Side-chain replacements in an antibody Fv against a HicA family toxin

The starting design is an antibody Fv modelled against a bacterial HicA family toxin from a type II toxin-antitoxin system. Its VL lies across an arginine-rich patch of strands and loops, while its VH meets a neighbouring loop and helix.

Target: MGKYQKLLSSILSGRSDANIEFDELCRLLERLGFEQRVRGSHHIFRKSGVHERPNLQSTGGKAKPYQVKQVREIITRYKLSE

Starting design: VH: EVTLKESGPALVKPTQTLTLTCTFSGFSLTASEMGDGWIRQPPGKALEWLANIAGDDYKYYNPSLKNRLTISKDTSKNQVVLTMTNMDPVDTATYYCARLLEDIIDVWGQGTMVTVSS VL: DIQMTQSPSSLSASVGDRVTITCLASEDIDGFLAWYQQKPGKAPKLLIYAADTLQSGVPSRFSGSGSGTDYTLTISSLQPEDFATYYCQQYVESAYTFGGGTKVEIK

Predicted structure:
Amino acid sequence: MGKYQKLLSSILSGRSDANIEFDELCRLLERLGFEQRVRGSHHIFRKSGVHERPNLQSTGGKAKPYQVKQVREIITRYKLSE
Amino acid sequence: EVTLKESGPALVKPTQTLTLTCTFSGFSLTASEMGDGWIRQPPGKALEWLANIAGDDYKYYNPSLKNRLTISKDTSKNQVVLTMTNMDPVDTATYYCARLLEDIIDVWGQGTMVTVSS
Amino acid sequence: DIQMTQSPSSLSASVGDRVTITCLASEDIDGFLAWYQQKPGKAPKLLIYAADTLQSGVPSRFSGSGSGTDYTLTISSLQPEDFATYYCQQYVESAYTFGGGTKVEIK
Repeated sequence: MGKYQKLLSSILSGRSDANIEFDELCRLLERLGFEQRVRGSHHIFRKSGVHERPNLQSTGGKAKPYQVKQVREIITRYKLSE
Repeated sequence: EVTLKESGPALVKPTQTLTLTCTFSGFSLTASEMGDGWIRQPPGKALEWLANIAGDDYKYYNPSLKNRLTISKDTSKNQVVLTMTNMDPVDTATYYCARLLEDIIDVWGQGTMVTVSS
Repeated sequence: DIQMTQSPSSLSASVGDRVTITCLASEDIDGFLAWYQQKPGKAPKLLIYAADTLQSGVPSRFSGSGSGTDYTLTISSLQPEDFATYYCQQYVESAYTFGGGTKVEIK
């Protein structure tokens, strides 16, 4: 099982939201087809067909738990894990 | 019901340090999506953001004022405290406490007027 | 810092008028824009977030639109209680900035 498939499973489980590495989450979103734009400490993601635009910010190298939840909800709503 | 109450109006002399307290209820400032912060408005002028603090204790400061500002929270008292050093008459303003939910300022206190004069 | 420029700075209008207020960001803010209403002696009140989403309890005559750097607030039929000052604010980054405000006055 690849590194990003393991990360995706961890996110979808909802059990590790406080322990998601920020850089790994950003790379996962790019693998899911999001374009990333960096503005200071904010990383903004856009994908055609997705209304939401995740605006992620690192805290001590980790993603914020509520933003991991937002990404999980987007992945689920738009079926991006298939 | 969410409420935020600033400590009363302060008269401050130039060069003194201003300390403002926000006492809040109806939410917990412990989750990463929650924030509490301060915005000011000089009489007849536009709004200016000062600082906020998140439930995970991360702090954000207006870059133009960051050397004068300190924000902290006391979760046992449901309070956020702003300290602003070296006050000047141009800092005369109404100071608002506000809640942030996922980076959106969604609830404001009534504000407290601070006058800086000799 | 991202500068927010509102226009006009003031306007006079009659009850029932359609009012449009514009907000220009110095850089792309990706729709992370809020609008506030402030009446004299009162705290601001959130009207719209995410450029076009009405806050709960805000009348449907208020609407927001725009993308990139150009955003607008529209009041479709001005009511007596809508005479106020309106502010835009970007939250794309932690250094929040507000527009200079637009005062809507009775003609």

Numbering is sequential along each chain. Binder residues carry VH or VL, and residues without a prefix belong to the target. All structures and outcomes here are computed rather than measured, with effects on binding read from predicted complexes and the scores of their interfaces.

VL D30 forms salt bridges with R37, R46 and R53, while VL E27 and VL E93 pair with R39. VL F32 rests against R53 and N55, and the CDR-L3 backbone hydrogen-bonds to H42 and N55. VH E33, VH E102 and VH D103 gather around Y66 on the helix, and VH Y58 and VH Y60 reach the loop carrying Q57, T59 and K64. Each design changes the template, meaning the best design so far, which at first is this one.

1. VL S94->G is predicted to be very harmful. The serine in CDR-L3 hydrogen-bonds to H42 through its backbone, and with glycine the Fv cannot be placed reliably. Glycine has the same backbone groups, so the likely problem is extra flexibility or the missing hydroxyl.

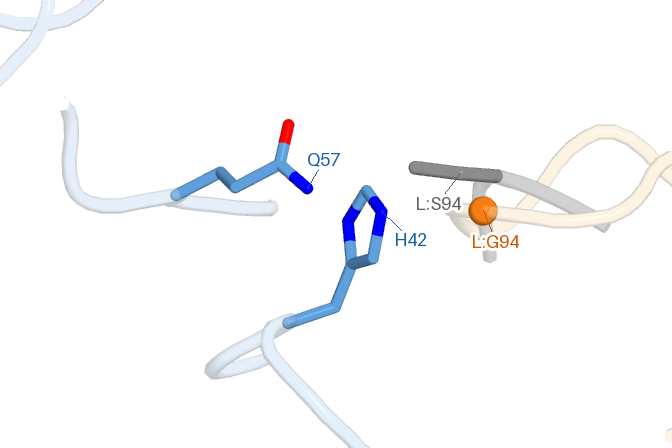
VL S94->G is overlaid on the template pose near H42 and Q57, with the old side chain gray, the new one orange and target residues blue. The close-ups each come from a single predicted structure, whose polar contacts are dashed; some don't hold up in repeat predictions, and the text doesn't count them.

2. VH E102->D is far inferior by the score. The CDR-H3 glutamate lies against Y66 and hydrogen-bonds to Q70, whereas the variant has no dependable binding geometry. Aspartate keeps the charge but is one methylene shorter, which suggests that reach matters here.

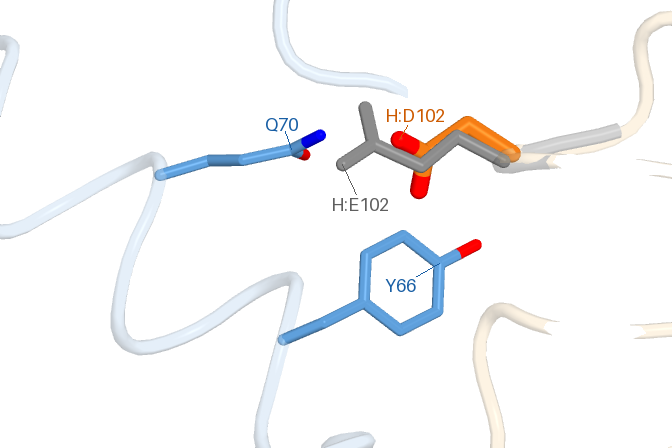
VH E102->D is overlaid on the template pose beside Y66 and Q70.

3. VL S94->T is predicted to impair binding, though less severely than glycine. The model is again uncertain, so the backbone bond to H42 cannot be confirmed. Keeping a hydroxyl is evidently not enough, and threonine's branching methyl may crowd the loop or change its shape.

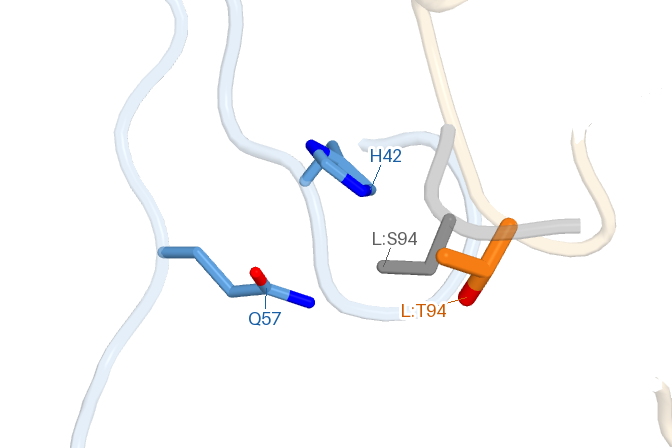
VL S94->T is shown with H42 and Q57.

4. With VH D103->A, predicted binding is strongly impaired. The CDR-H3 aspartate hydrogen-bonds to Y66, which an alanine side chain cannot do. No trustworthy complex emerges, so blaming the loss of this polar contact is an inference.

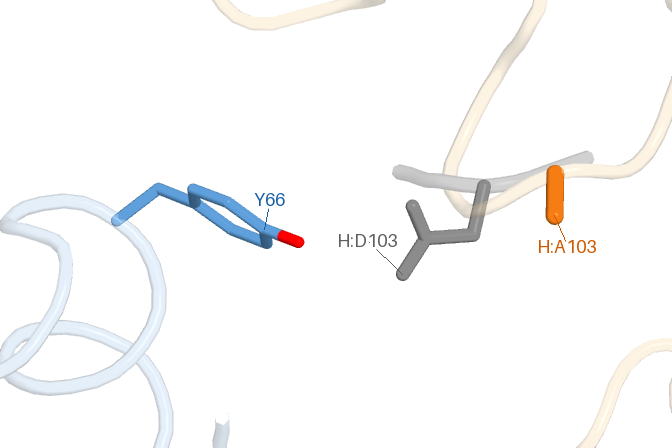
VH D103->A is overlaid on the template pose next to Y66.

5. VL V92->Y is predicted to do considerable harm. The valine sits against I44 while its backbone bonds to N55. The variant finds no convincing placement, perhaps because an aromatic ring is too large where CDR-L3 approaches the target so closely.

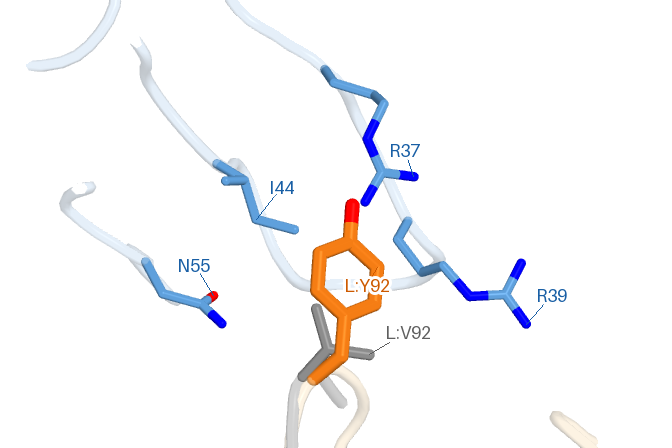
VL V92->Y is overlaid on the template pose among R37, R39, I44 and N55.

6. VH D103->K is predicted to improve binding and joins the template. The hydrogen bond to Y66 gives way to bonds with H42, N55 and Q57, including the N55 backbone. Lysine's length and donor amine probably let it use a polar patch that aspartate and alanine cannot reach. Elsewhere, VH D56 gains a hydrogen bond to T59 and a salt bridge to K64, while VH Y60 loses its bonds to Q57 and K64 and VL V92 comes off I44.

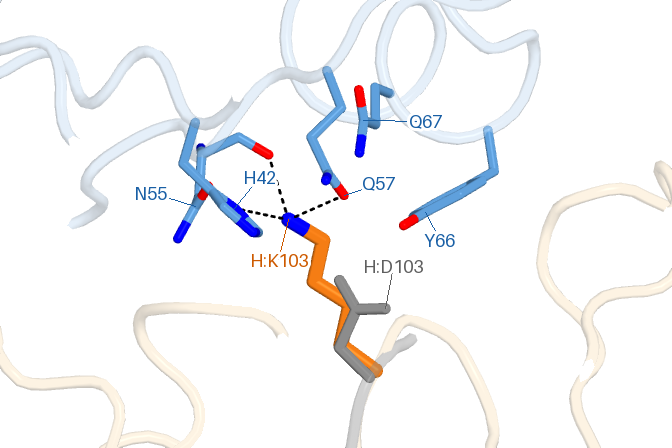
VH D103->K is shown with H42, N55, Q57, Y66 and Q67.

7. VL E93->S is much inferior to the new template by the score. Here the glutamate only grazes R39 and H42, and the variant cannot be positioned with confidence, so the contacts do not explain the size of the loss. Its salt bridge to R39 in the starting design hints that the charge matters.

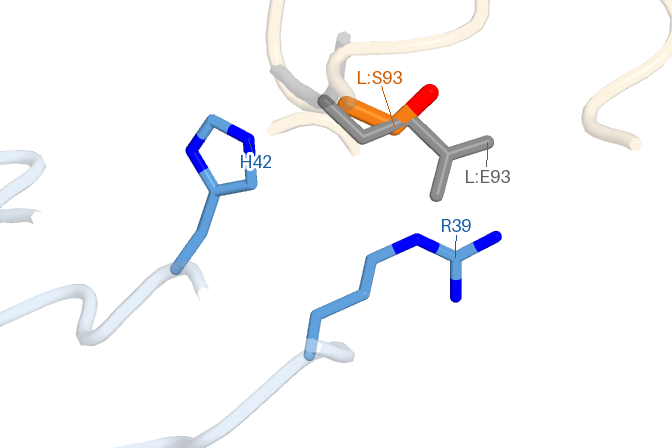
VL E93->S is overlaid on the template pose near R39 and H42.

8. VH Y60->R is predicted to impair binding severely. The CDR-H2 tyrosine now has only marginal contact with Q57 and K64, yet replacing it leaves the binding mode unresolved. A positive charge near K64 is a plausible cause, as is losing the ring's support within the Fv.

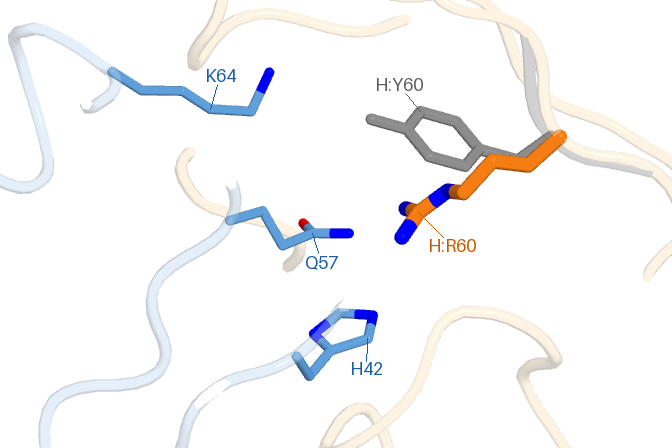
VH Y60->R is overlaid on the template pose with H42, Q57 and K64.

9. VL V92->W is predicted to be highly harmful. In this template the valine backbone bonds to H42 and N55, and tryptophan yields no reliable arrangement. Together with the tyrosine result, this suggests there is little room for a bulky ring.

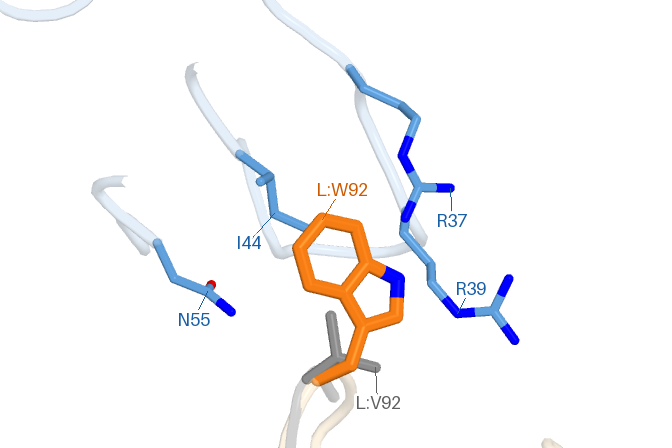
VL V92->W is overlaid on the template pose among R37, R39, I44 and N55.

10. VH S32->I gives a far inferior design by the score. The CDR-H1 serine just brushes K64, P65 and Y66, and the variant's position is uncertain. Little direct contact is at stake, so crowding by the larger, branched side chain is a reasonable guess.

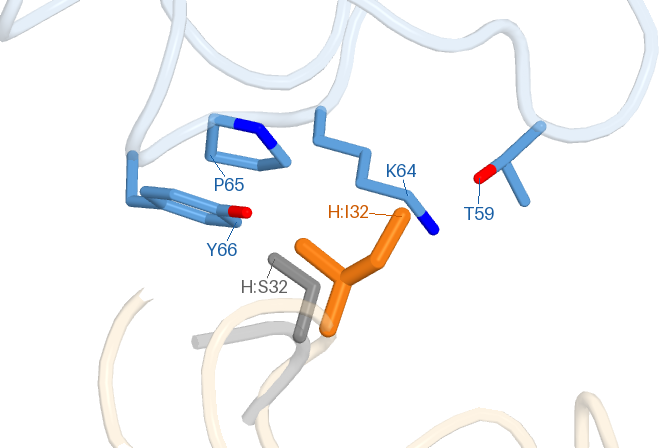
VH S32->I is overlaid on the template pose beside T59, K64, P65 and Y66.

11. For VH E33->R, the predicted effect is very harmful. The glutamate rests against Y66, while arginine gives no credible complex. Reversing the charge and adding bulk probably suits this basic surface poorly, with K64 and K69 nearby.

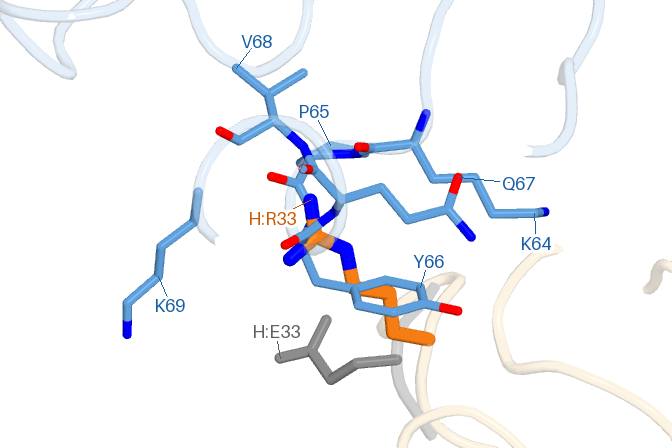
VH E33->R is overlaid on the template pose along the target stretch from K64 to K69.

12. VH A54->E is predicted to improve binding greatly and is carried forward. The CDR-H2 alanine has no consistent target contact, whereas glutamate forms a salt bridge with K64. VL D30 also gains packing against R53, although VH K103 and the VL V92 backbone lose their bonds to H42. The benefit most likely comes from turning an unused position into a charge partner for K64.

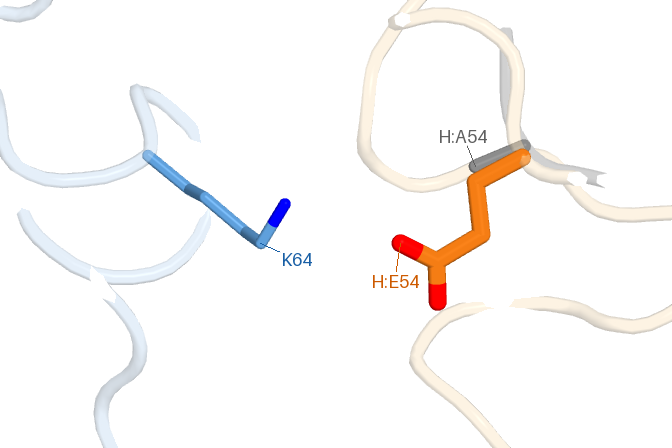
VH A54->E is shown with K64.

13. VH E102->V is far inferior by the score. Valine still touches Y66 but cannot hydrogen-bond to Q70. VL D30 loses its packing on R53, and new contacts from VH Y60 to Q57 and from VL D28 to R37 do not make up the difference. Like aspartate, valine may simply be too short.

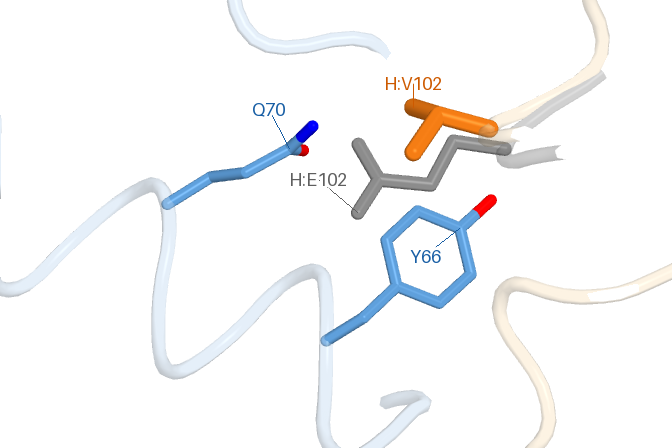
VH E102->V is shown with Y66 and Q70.

14. VL E93->S, repeated on the current template, is again predicted to be very harmful. This time the glutamate lies against R39 in a clear salt bridge, and the serine variant once more has no settled placement. A short, neutral side chain cannot supply that pairing, which supports a role for the acid.

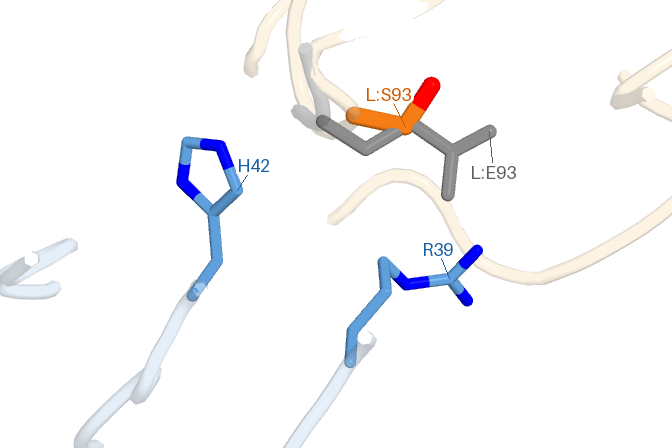
VL E93->S is overlaid on the current template pose near R39 and H42.

15. VL D30->P is predicted to impair binding sharply. The CDR-L1 aspartate forms salt bridges with R37, R46 and R53 and also touches I44. Proline keeps only the I44 contact. VL D28 picks up a salt bridge to R37, but that apparently cannot replace an acid in the middle of the arginine cluster.

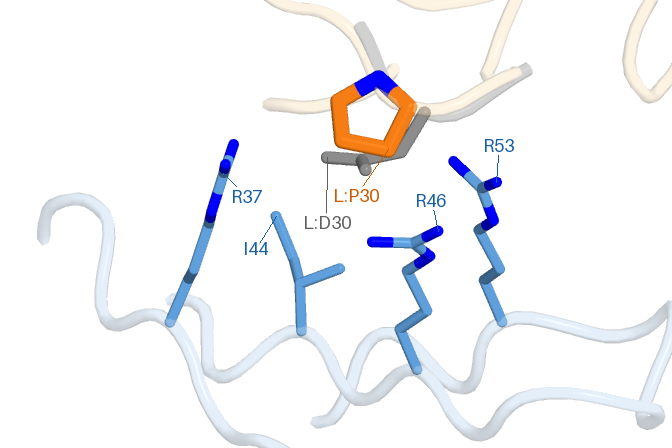
VL D30->P is shown with R37, I44, R46 and R53.

16. VH Y58->D is predicted to be helpful and enters the template. Tyrosine leans on T59 and bonds to the G60 backbone, whereas aspartate hydrogen-bonds to T59 and forms a salt bridge with K64. The VL V92 backbone also regains its bond to H42. At this position, complementing the lysine seems worth more than aromatic packing.

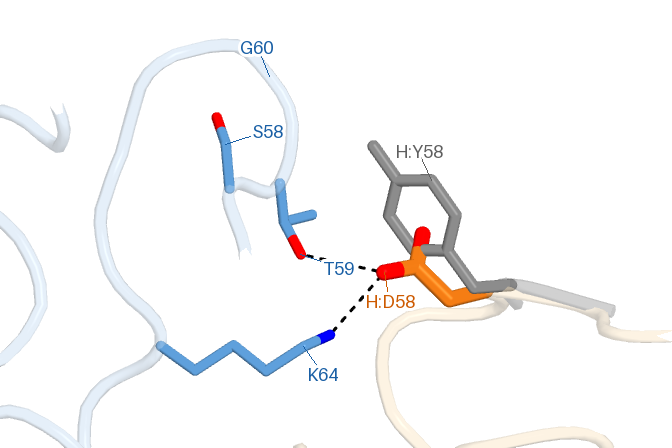
VH Y58->D is shown with S58, T59, G60 and K64.

17. VH E102->K is predicted to be harmless but brings no gain, so the template stays. Lysine keeps the packing against Y66 and loses the bond to Q70, so neither that bond nor the negative charge looks essential. Since aspartate and valine fare badly, albeit on earlier templates, the likely requirement is a long side chain lying along Y66.

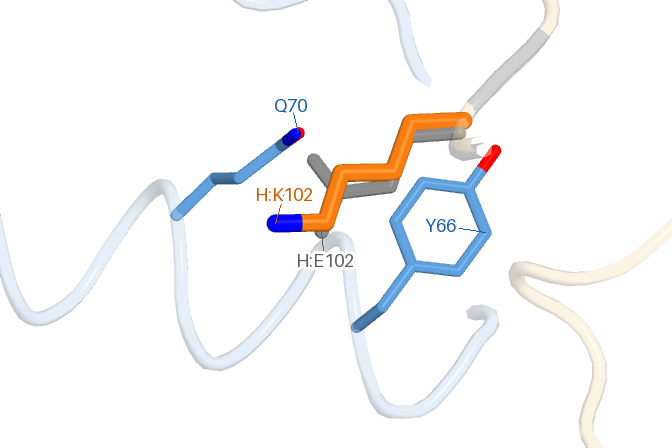
VH E102->K is shown with Y66 and Q70.

18. VH D56->Y is about level with the template by the score and is not kept. The aspartate's hydrogen bond to T59 and salt bridge to K64 are exchanged for packing against P65. VH Y60 gains contact with Q57 and a bond to K64, while VH S32 comes off Y66 and VH D58 loses its salt bridge to K64. The gains and losses appear to cancel.

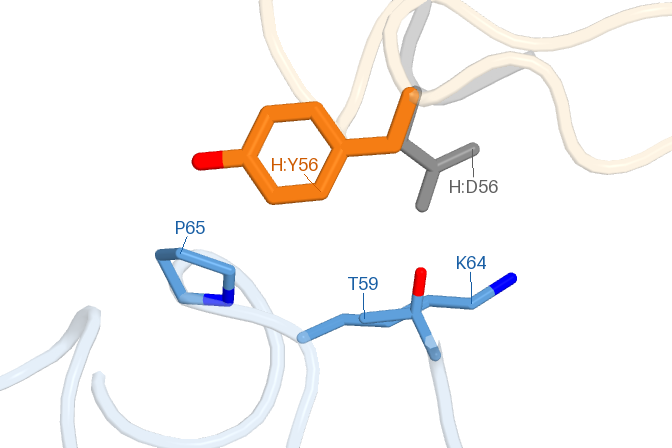
VH D56->Y is shown with T59, K64 and P65.

The best of the series is design 16, which carries VH A54->E + VH Y58->D + VH D103->K. It is far superior to the starting design by the score, and its interface is predicted with confidence.

Final design: VH: EVTLKESGPALVKPTQTLTLTCTFSGFSLTASEMGDGWIRQPPGKALEWLANIEGDDDKYYNPSLKNRLTISKDTSKNQVVLTMTNMDPVDTATYYCARLLEKIIDVWGQGTMVTVSS VL: DIQMTQSPSSLSASVGDRVTITCLASEDIDGFLAWYQQKPGKAPKLLIYAADTLQSGVPSRFSGSGSGTDYTLTISSLQPEDFATYYCQQYVESAYTFGGGTKVEIK

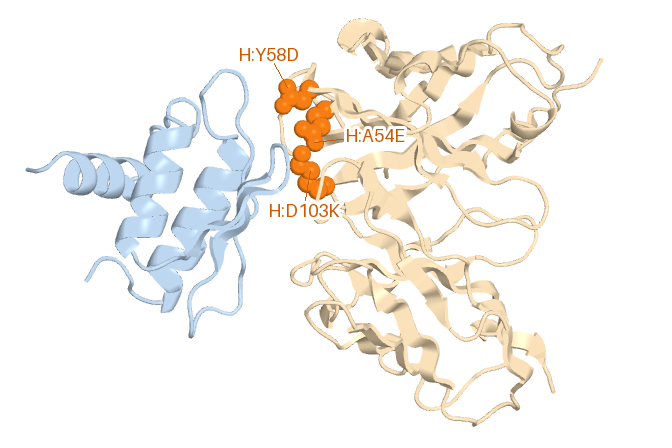
The whole final complex is shown with the target pale blue, the binder pale orange, and VH E54, VH D58 and VH K103 as orange spheres.

The predictions favor a binder that brings acids to both basic regions of this target. On the arginine-rich face, that means VL D30 among R37 and R53 and VL E93 at R39, supported by VL E27 at R39 and VL D28 at R46. Around K64, it means VH E54 and VH D58. VH D56 also pairs with that lysine, though tyrosine serves about as well there.

In CDR-H3, the models favor reach. VH 102 suits a long side chain against Y66, either glutamate or lysine. VH 103 does best with lysine, which bonds to Q57 in the final design despite the like charge of K64 close by.

Where the loops approach the target closely, the compact VL V92, VL S94 and VH S32 are preferred. The replacements to avoid are large aromatics at VL 92, glycine or threonine at VL 94, isoleucine at VH 32, arginine at VH 33 or VH 60, shortened side chains at VH 102 or VH 103, and loss of the acid at VL 30 or VL 93.